# Nanobody mutations against a DUF3568 family protein

The target was a DUF3568 family protein from the Bacteroidota/Chlorobiota group.

Target sequence: MKYLVRLSFAVLLFLPFINGCQPIVSENENNWITYEVRDGLDYNEAWRVVVDALLTRGYQFETLSKDDGYMKSEWLHETVESQGVEIRTRISVKFTYGRRTVRVKVDEDYLIGYKEPGVDIPRVADLKVELRDRLL

Starting nanobody, numbered sequentially along the chain: QVQLVESGGGLVRPGGSLRLSCAASGSTISSYSLGWYRQAPGKQRELVARITSSGRTFYADSVKGRFTISRDNAKNAVYLQMNSLKPEDTAVYYCNAVRITDELENYWGQGTQVTVSS

A model of the two together, with the target as the first chain:
Amino acid sequence: MKYLVRLSFAVLLFLPFINGCQPIVSENENNWITYEVRDGLDYNEAWRVVVDALLTRGYQFETLSKDDGYMKSEWLHETVESQGVEIRTRISVKFTYGRRTVRVKVDEDYLIGYKEPGVDIPRVADLKVELRDRLL
Amino acid sequence: QVQLVESGGGLVRPGGSLRLSCAASGSTISSYSLGWYRQAPGKQRELVARITSSGRTFYADSVKGRFTISRDNAKNAVYLQMNSLKPEDTAVYYCNAVRITDELENYWGQGTQVTVSS
Repeated sequence: MKYLVRLSFAVLLFLPFINGCQPIVSENENNWITYEVRDGLDYNEAWRVVVDALLTRGYQFETLSKDDGYMKSEWLHETVESQGVEIRTRISVKFTYGRRTVRVKVDEDYLIGYKEPGVDIPRVADLKVELRDRLL
Repeated sequence: QVQLVESGGGLVRPGGSLRLSCAASGSTISSYSLGWYRQAPGKQRELVARITSSGRTFYADSVKGRFTISRDNAKNAVYLQMNSLKPEDTAVYYCNAVRITDELENYWGQGTQVTVSS
């Protein structure tokens, strides 16, 4: 069953490769988002905030190492019917030296369709807002 | 230690409804984030819905408007009302409870089968 895929400016680059090859949407952007942890939030609390935010959105963990300041989720598969895509996402998080900076990477694989470049799926958009609100 | 037991699965025709229940024992669930996941044969497990301890809800886009998650802390249970069922909803549905304190607590039920077919 196919969902309608909304065409956008970037879609012209995708059409020749929709046939299941690495799509032109190999805008495999290493989108690291950086959050500066506010002074009143210690590392233990910041760590719990990030873990809670991911779990709340249904992510499970492949790697969870508080001592290394690192976590990596399993792939989360979903259909985003509002955008006509099937996608899987995976979140990686690093706490930098001193544990005062949180870096978050979202990996995206499109299984069916594509999303407009620069537009997050709702799950990811909501995650980014929560982290901004609770870490800064 | 929390044990989770799902019930309410079954065979239903497209367009039908089912209500899944998940009973928890061993601890009260009021401080847990609760969720429903599903897994079809040969596919990866996916989130269906989650309700936090504060009552915030999250849904997979594929089920929004058709499924409703709810919790009843007094009965130590979480529910999934599934309406307008489609063949694509056929899967084993798993209840999940998570809590983060000093440690991550992550509990899963054994699953209940939902089959949507004519």

All structures and effects on binding were computed, and none was tested by experiment.

## 1. Phe58Trp

The binder's Phe58, in CDR2, lay against target Arg57 and Asp126. With tryptophan there, the design ranked far lower than the start and was dropped. No reliable pose emerged, perhaps because the larger ring did not fit.

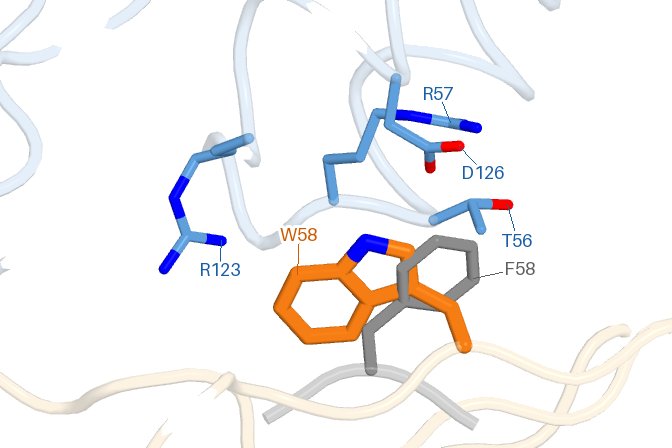
Phe58Trp beside target Arg57 and Asp126, with the old side chain gray, the new one orange and target residues blue. These views use one predicted model apiece and draw its polar contacts as dashes; a bond that most other predictions lack is treated as absent in the text.

## 2. Val98Ile + Ile100Val

In CDR3, Val98 touched target Leu55 and Ile100 touched target Val51. The double mutant was a much poorer predicted binder than the start and was set aside. It could not be placed confidently, so no contacts explained why such conservative changes cost so much.

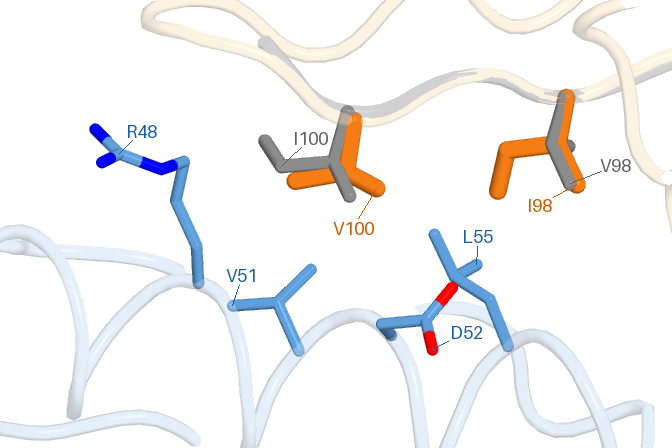
Val98Ile + Ile100Val laid onto the earlier pose, near target Val51 and Leu55.

## 3. Arg99Leu + Ile100Val + Leu104Val

Within CDR3, Arg99 had no steady partner, Ile100 met target Val51, and Leu104 met target Leu55 and Leu64. This design ranked far below the start, which remained the best. Its pose was uncertain, and no single mutation could be blamed.

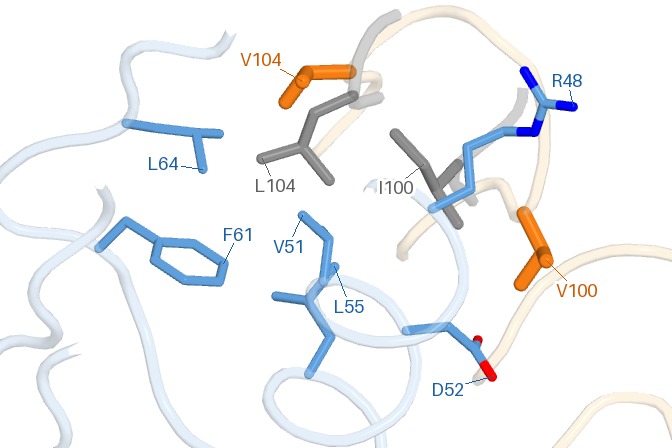
Ile100Val and Leu104Val laid onto the earlier pose, near target Val51, Leu55 and Leu64.

## 4. Arg50Ser + Thr52Asp + Ile100Val

CDR2's Arg50 hydrogen-bonded to the backbone of target Leu55 and, like neighboring Thr52, touched target Thr56. The binder's Ile100 rested on target Val51. The combination ranked higher and became the best design so far.

Ser50 and Asp52 of the binder both hydrogen-bonded to target Thr56, the serine to its backbone, while Val100 reached target Val51 and Leu64. Short polar side chains may have suited the threonine's surroundings, although the three effects were not separated.

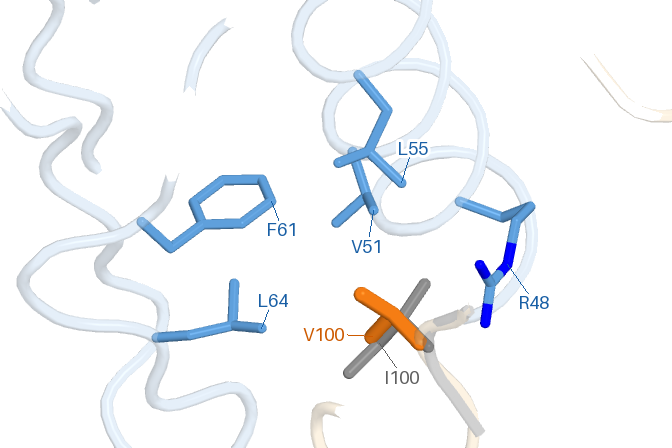
Ile100Val near target Val51 and Leu64, with the old binder laid onto the new pose.

## 5. Asp52Thr + Arg56Glu + Phe58Asp

In CDR2, Asp52 hydrogen-bonded to target Thr56, Arg56 formed a salt bridge with target Glu130, and Phe58 covered target Thr56, Arg57, Arg123 and Asp126. The result ranked lower than design 4 and was not kept.

Asp58 paired with target Arg123, but Thr52 made only a packing contact with target Thr56, and Glu56 merely grazed it. One new salt bridge apparently did not repay the losses.

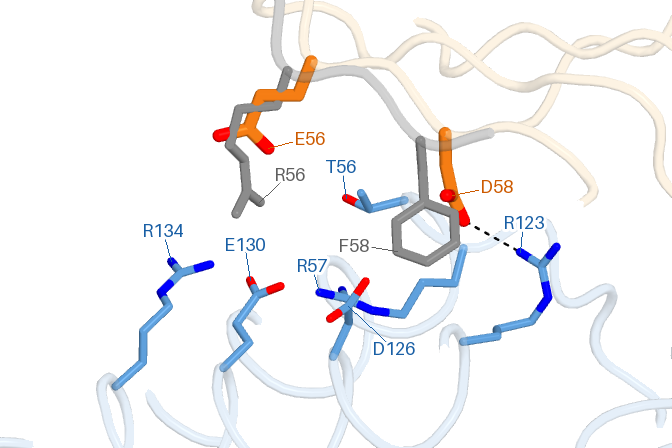
Arg56Glu and Phe58Asp near target Thr56, Arg123 and Glu130.

## 6. Val98Ile

The binder's Val98 sat against target Leu55. Isoleucine gave a far better predicted binder, which replaced design 4 as the best design so far.

Ile98 still touched that leucine, and its extra carbon may have improved the hydrophobic fit. The pose shifted: binder Ser33 gained a hydrogen bond to target Asp52 and framework Leu47 met target Arg57, while framework Tyr37 lost its hydrogen bonds. This sequence differed from design 2 only by Arg50Ser + Thr52Asp, so the same CDR3 fared very differently depending on CDR2.

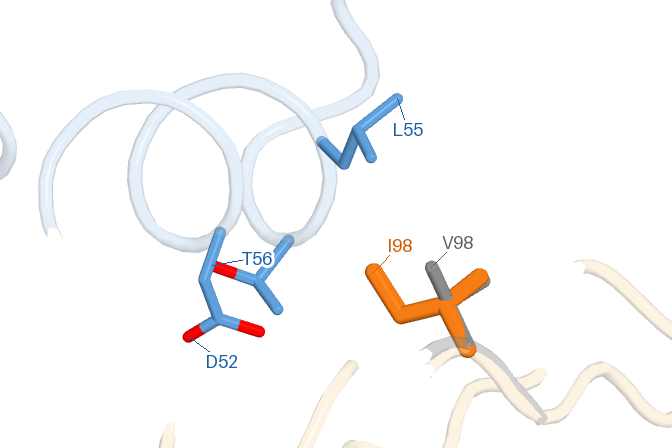
Val98Ile near target Leu55, with the old binder laid onto the new pose.

## 7. Arg56Tyr + Val100Asp

The binder's Arg56 now lay against target Arg134 despite their like charges, and its Val100 contacted target Arg48, Val51 and Asp52. The mutant ranked far lower than design 6 and was discarded. It had no dependable pose. A carboxylate beside the target's valine and aspartate was one plausible cause.

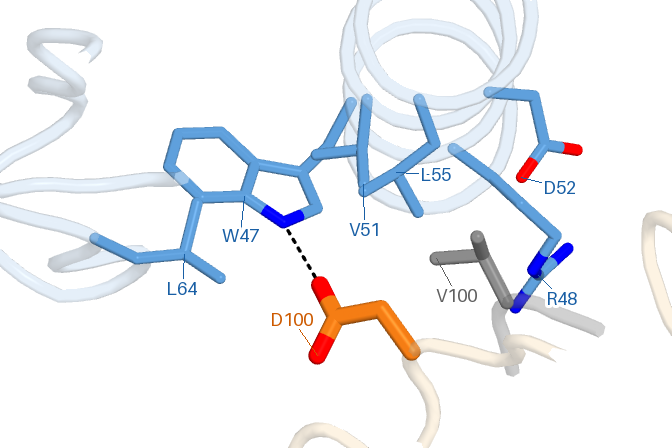
Val100Asp among target Arg48, Val51 and Asp52.

## 8. Ser33Lys + Phe58Trp

Ser33, in CDR1, hydrogen-bonded to target Asp52, while binder Phe58 touched target Arg57, Arg123 and Asp126. Changing both produced a much poorer predicted binder, so design 6 stayed. As in design 1, the pose was unresolved, which cast suspicion on the tryptophan without clearing the lysine.

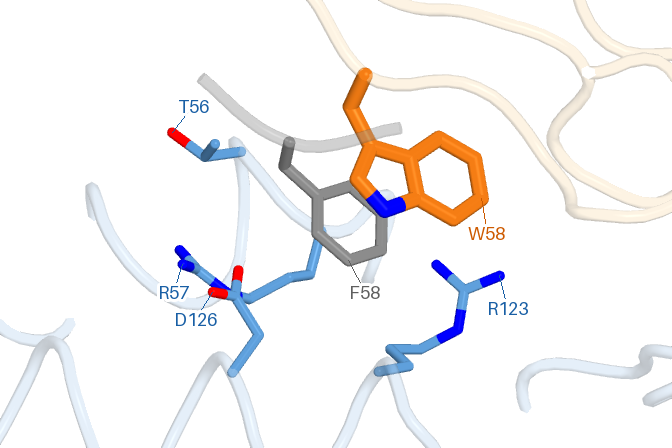
Phe58Trp near target Arg57, Arg123 and Asp126.

## 9. Val100Lys

The binder's Val100 nestled against target Arg48, Val51 and Asp52. Lysine ranked far lower and was not carried forward. No trustworthy pose was found. Together with design 7, this suggested that the site tolerated neither charge.

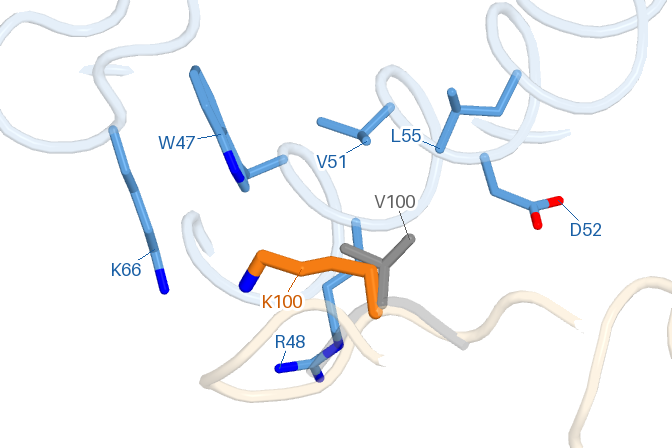
Val100Lys laid onto the earlier pose, near target Arg48, Val51 and Asp52.

## 10. Thr101Ile

CDR3's Thr101 only brushed target Arg48. The isoleucine variant was a poorer predicted binder than design 6 and was dropped. Its backbone hydrogen-bonded to that arginine, but binder Asp52 lost a salt bridge with target Arg134 and binder Val100 left target Asp52. Those losses may have outweighed the gain.

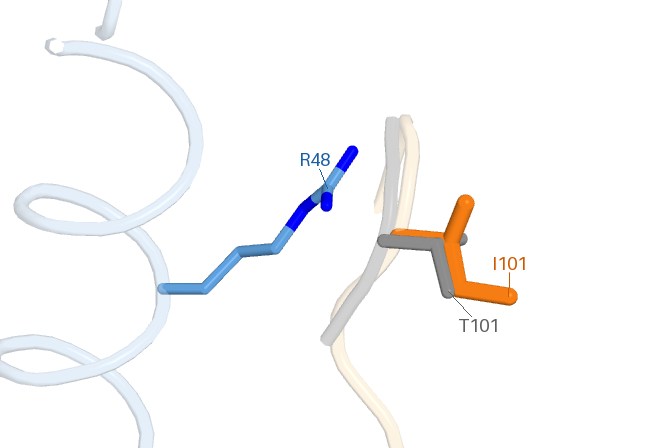
Thr101Ile beside target Arg48.

## 11. Asp102Ser

Asp102, also in CDR3, made marginal contact with target Lys66. With serine the design ranked far lower, leaving design 6 in place. Ser102 had no steady partner, and binder Val100 again lost target Asp52. These small changes did not explain the size of the drop.

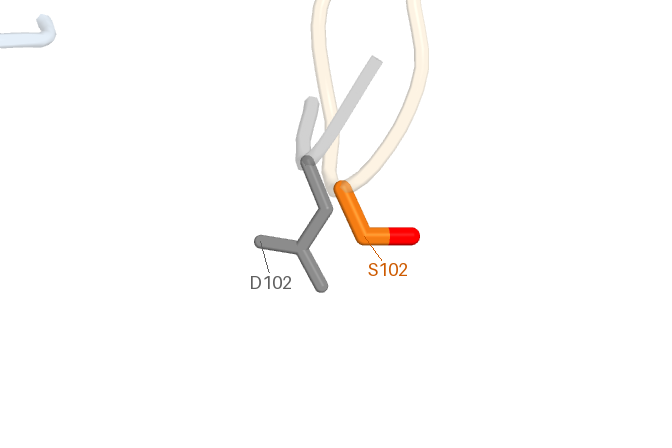
Asp102Ser, with the old binder laid onto the new pose and no target residue close enough to draw.

## 12. Ser50Ala + Thr101Ala

The binder's Ser50 touched target Thr56 and hydrogen-bonded to its backbone, while Thr101 skimmed target Arg48. Two alanines made a far poorer predicted binder, and neither was kept.

Ala50 preserved the packing but had no hydroxyl for the bond. Binder Ser33 also lost its hydrogen bond. The missing hydroxyl at 50 probably contributed, though it was not tested alone.

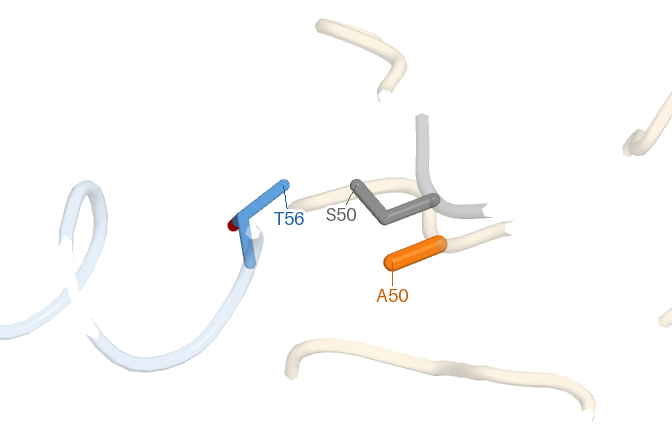
Ser50Ala beside target Thr56.

## 13. Arg56Glu + Val100Tyr

On the binder, Arg56 leaned on target Arg134, and Val100 on target Arg48, Val51 and Asp52. The pair of mutations ranked far below design 6 and was rejected.

Tyr100 hydrogen-bonded to target Trp47 and also touched target Val51 and Leu64, whereas Glu56 found no lasting partner. The pose moved and binder Ser33 lost its bond, possibly because the bulky ring displaced the nanobody.

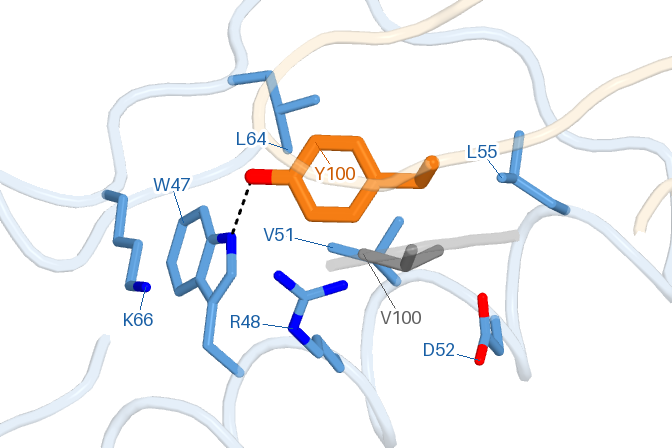
Val100Tyr near target Trp47, Val51 and Leu64.

## 14. Phe58Met

The ring of binder Phe58 spanned target Arg57, Arg123 and Asp126. Methionine ranked lower, and design 6 remained the best design so far. In a shifted pose, Met58 reached only target Thr56 and Arg57. A flexible chain seemed less able than a flat ring to bridge the two helical stretches.

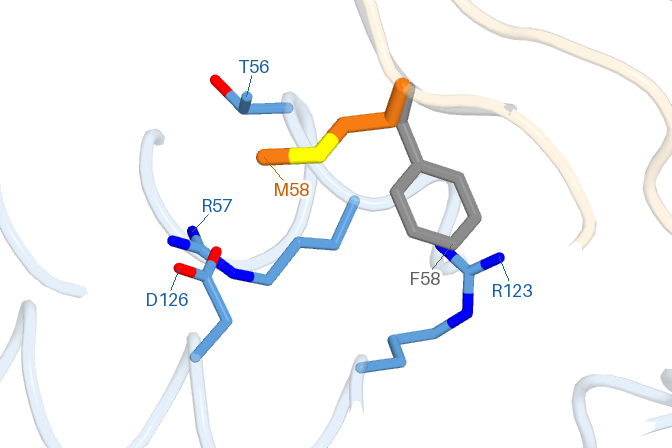
Phe58Met near target Thr56, Arg57, Arg123 and Asp126, with the old binder laid onto the new pose.

## 15. Ser54Gly + Leu104Val

CDR2's Ser54 had no steady target contact, and CDR3's Leu104 touched target Leu55. This was a better predicted binder than design 6, and both mutations were carried forward.

Val104 kept the leucine contact and Gly54 made none, so the contacts did not account for the gain. Glycine may have eased the loop's turn, or valine may have fitted more neatly.

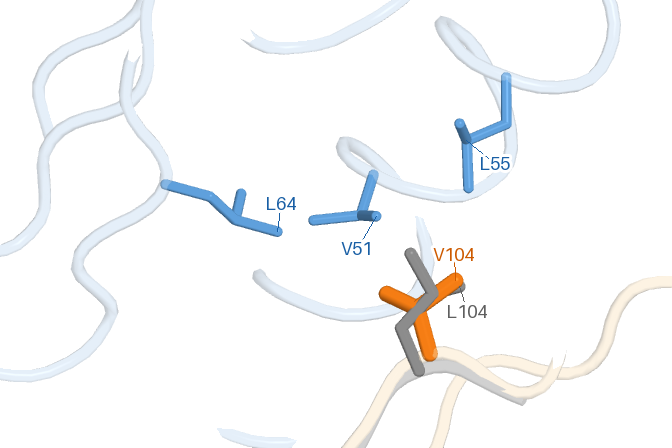
Leu104Val near target Val51, Leu55 and Leu64.

## 16. Ser50Thr + Arg56Phe

The binder's Ser50 bonded to the backbone of target Thr56, and its Arg56 lay along target Arg134. The variant ranked far lower than design 15 and was dropped.

Thr50 retained the bond, but Phe56 made no steady contact. The pose shifted, costing binder Ser33 and Leu47 their contacts with target Asp52 and Arg57, respectively. Either the added methyl or the lost arginine could have been responsible.

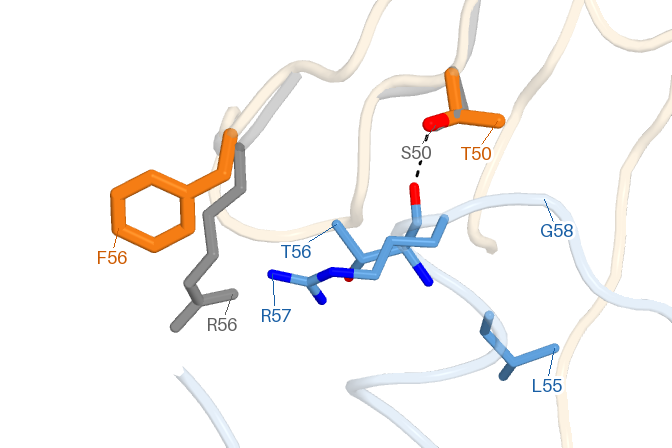
Ser50Thr + Arg56Phe with target Thr56 and Arg57, the old binder laid onto the new pose.

## 17. Phe58Ser + Ile98Trp + Val104Phe

The binder's Phe58 contacted target Arg57, Arg123 and Asp126, while its Ile98 and Val104 shared target Leu55. A much poorer predicted binder resulted, and design 15 stood.

Trp98 added a hydrogen bond to target Asp52, and Phe104 spread over target Val51, Leu55, Phe61 and Leu64. However, Ser58 had no stable contact and the pose changed. Broader CDR3 packing apparently could not offset the disruption elsewhere.

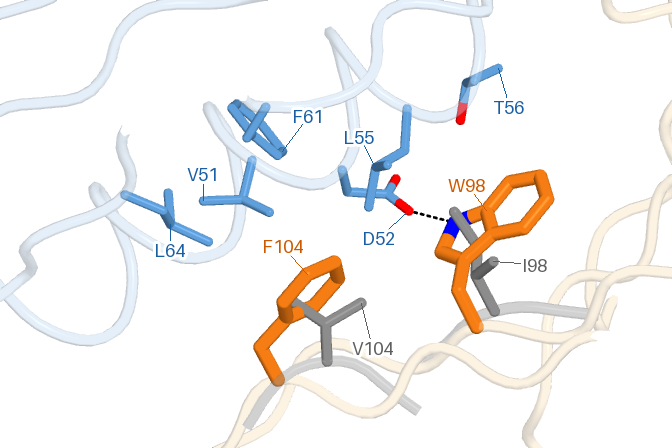
Ile98Trp and Val104Phe near target Asp52, Leu55, Phe61 and Leu64.

## 18. Phe58Tyr

Binder Phe58 rested on target Arg57, Arg123 and Asp126. The tyrosine variant ranked lower than design 15 and was not kept.

Tyr58 held those contacts and added target Thr56. Elsewhere, binder Ser33 lost its hydrogen bond and framework Asp61 lost its bonds to the backbone of target Glu81 and Ser82. Accommodating the hydroxyl may have disturbed these distant anchors.

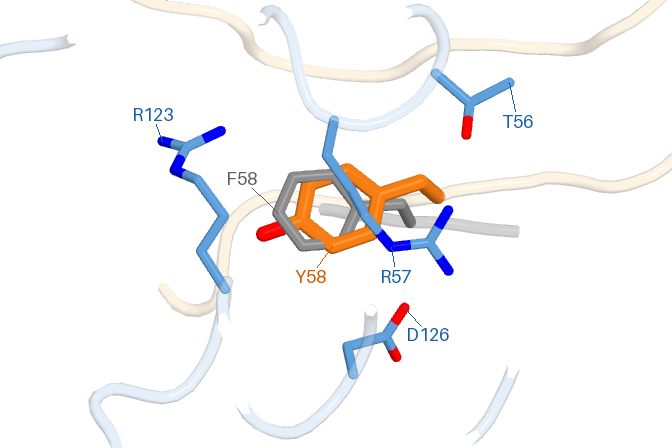
Phe58Tyr near target Thr56, Arg57, Arg123 and Asp126.

## The final design and what the predictions favored

Design 15 was the best overall and ranked far higher than the start. It carried Arg50Ser + Thr52Asp + Ser54Gly + Val98Ile + Ile100Val + Leu104Val.

Final sequence: QVQLVESGGGLVRPGGSLRLSCAASGSTISSYSLGWYRQAPGKQRELVASIDSGGRTFYADSVKGRFTISRDNAKNAVYLQMNSLKPEDTAVYYCNAIRVTDEVENYWGQGTQVTVSS

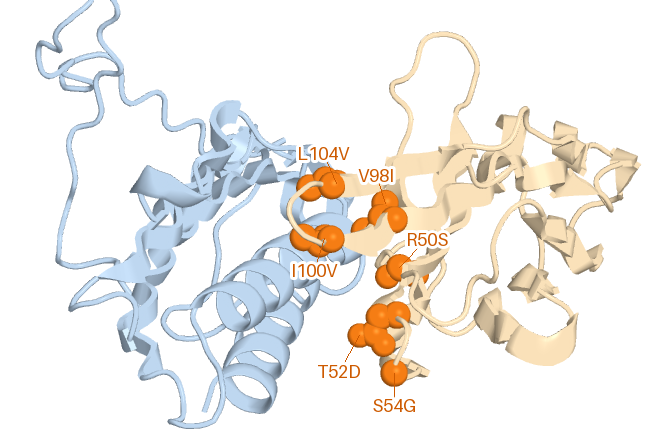
The final complex, with the target pale blue, the binder pale orange and side chains that differ from the start as orange spheres.

The predictions favored compact, branched hydrophobic side chains in CDR3: Ile98 and Val104 on target Leu55, and Val100 on target Val51. That loop did well alongside short polar residues in CDR2, with Ser50 bonding to the backbone of target Thr56 and binder Asp52 pairing with target Arg134. Phenylalanine at binder position 58, against target Arg57, Arg123 and Asp126, outranked every replacement tried. The binder's Ser33, Leu47 and Asp61 completed the interface.

Changes to avoid in the binder, by these predictions, were charge at 100, replacement of Thr101 or Asp102, and probably large aromatics in CDR3 or loss of Arg56, both tried only in combinations. Extra local contacts often came with a lower rank when hydrogen bonds elsewhere were lost.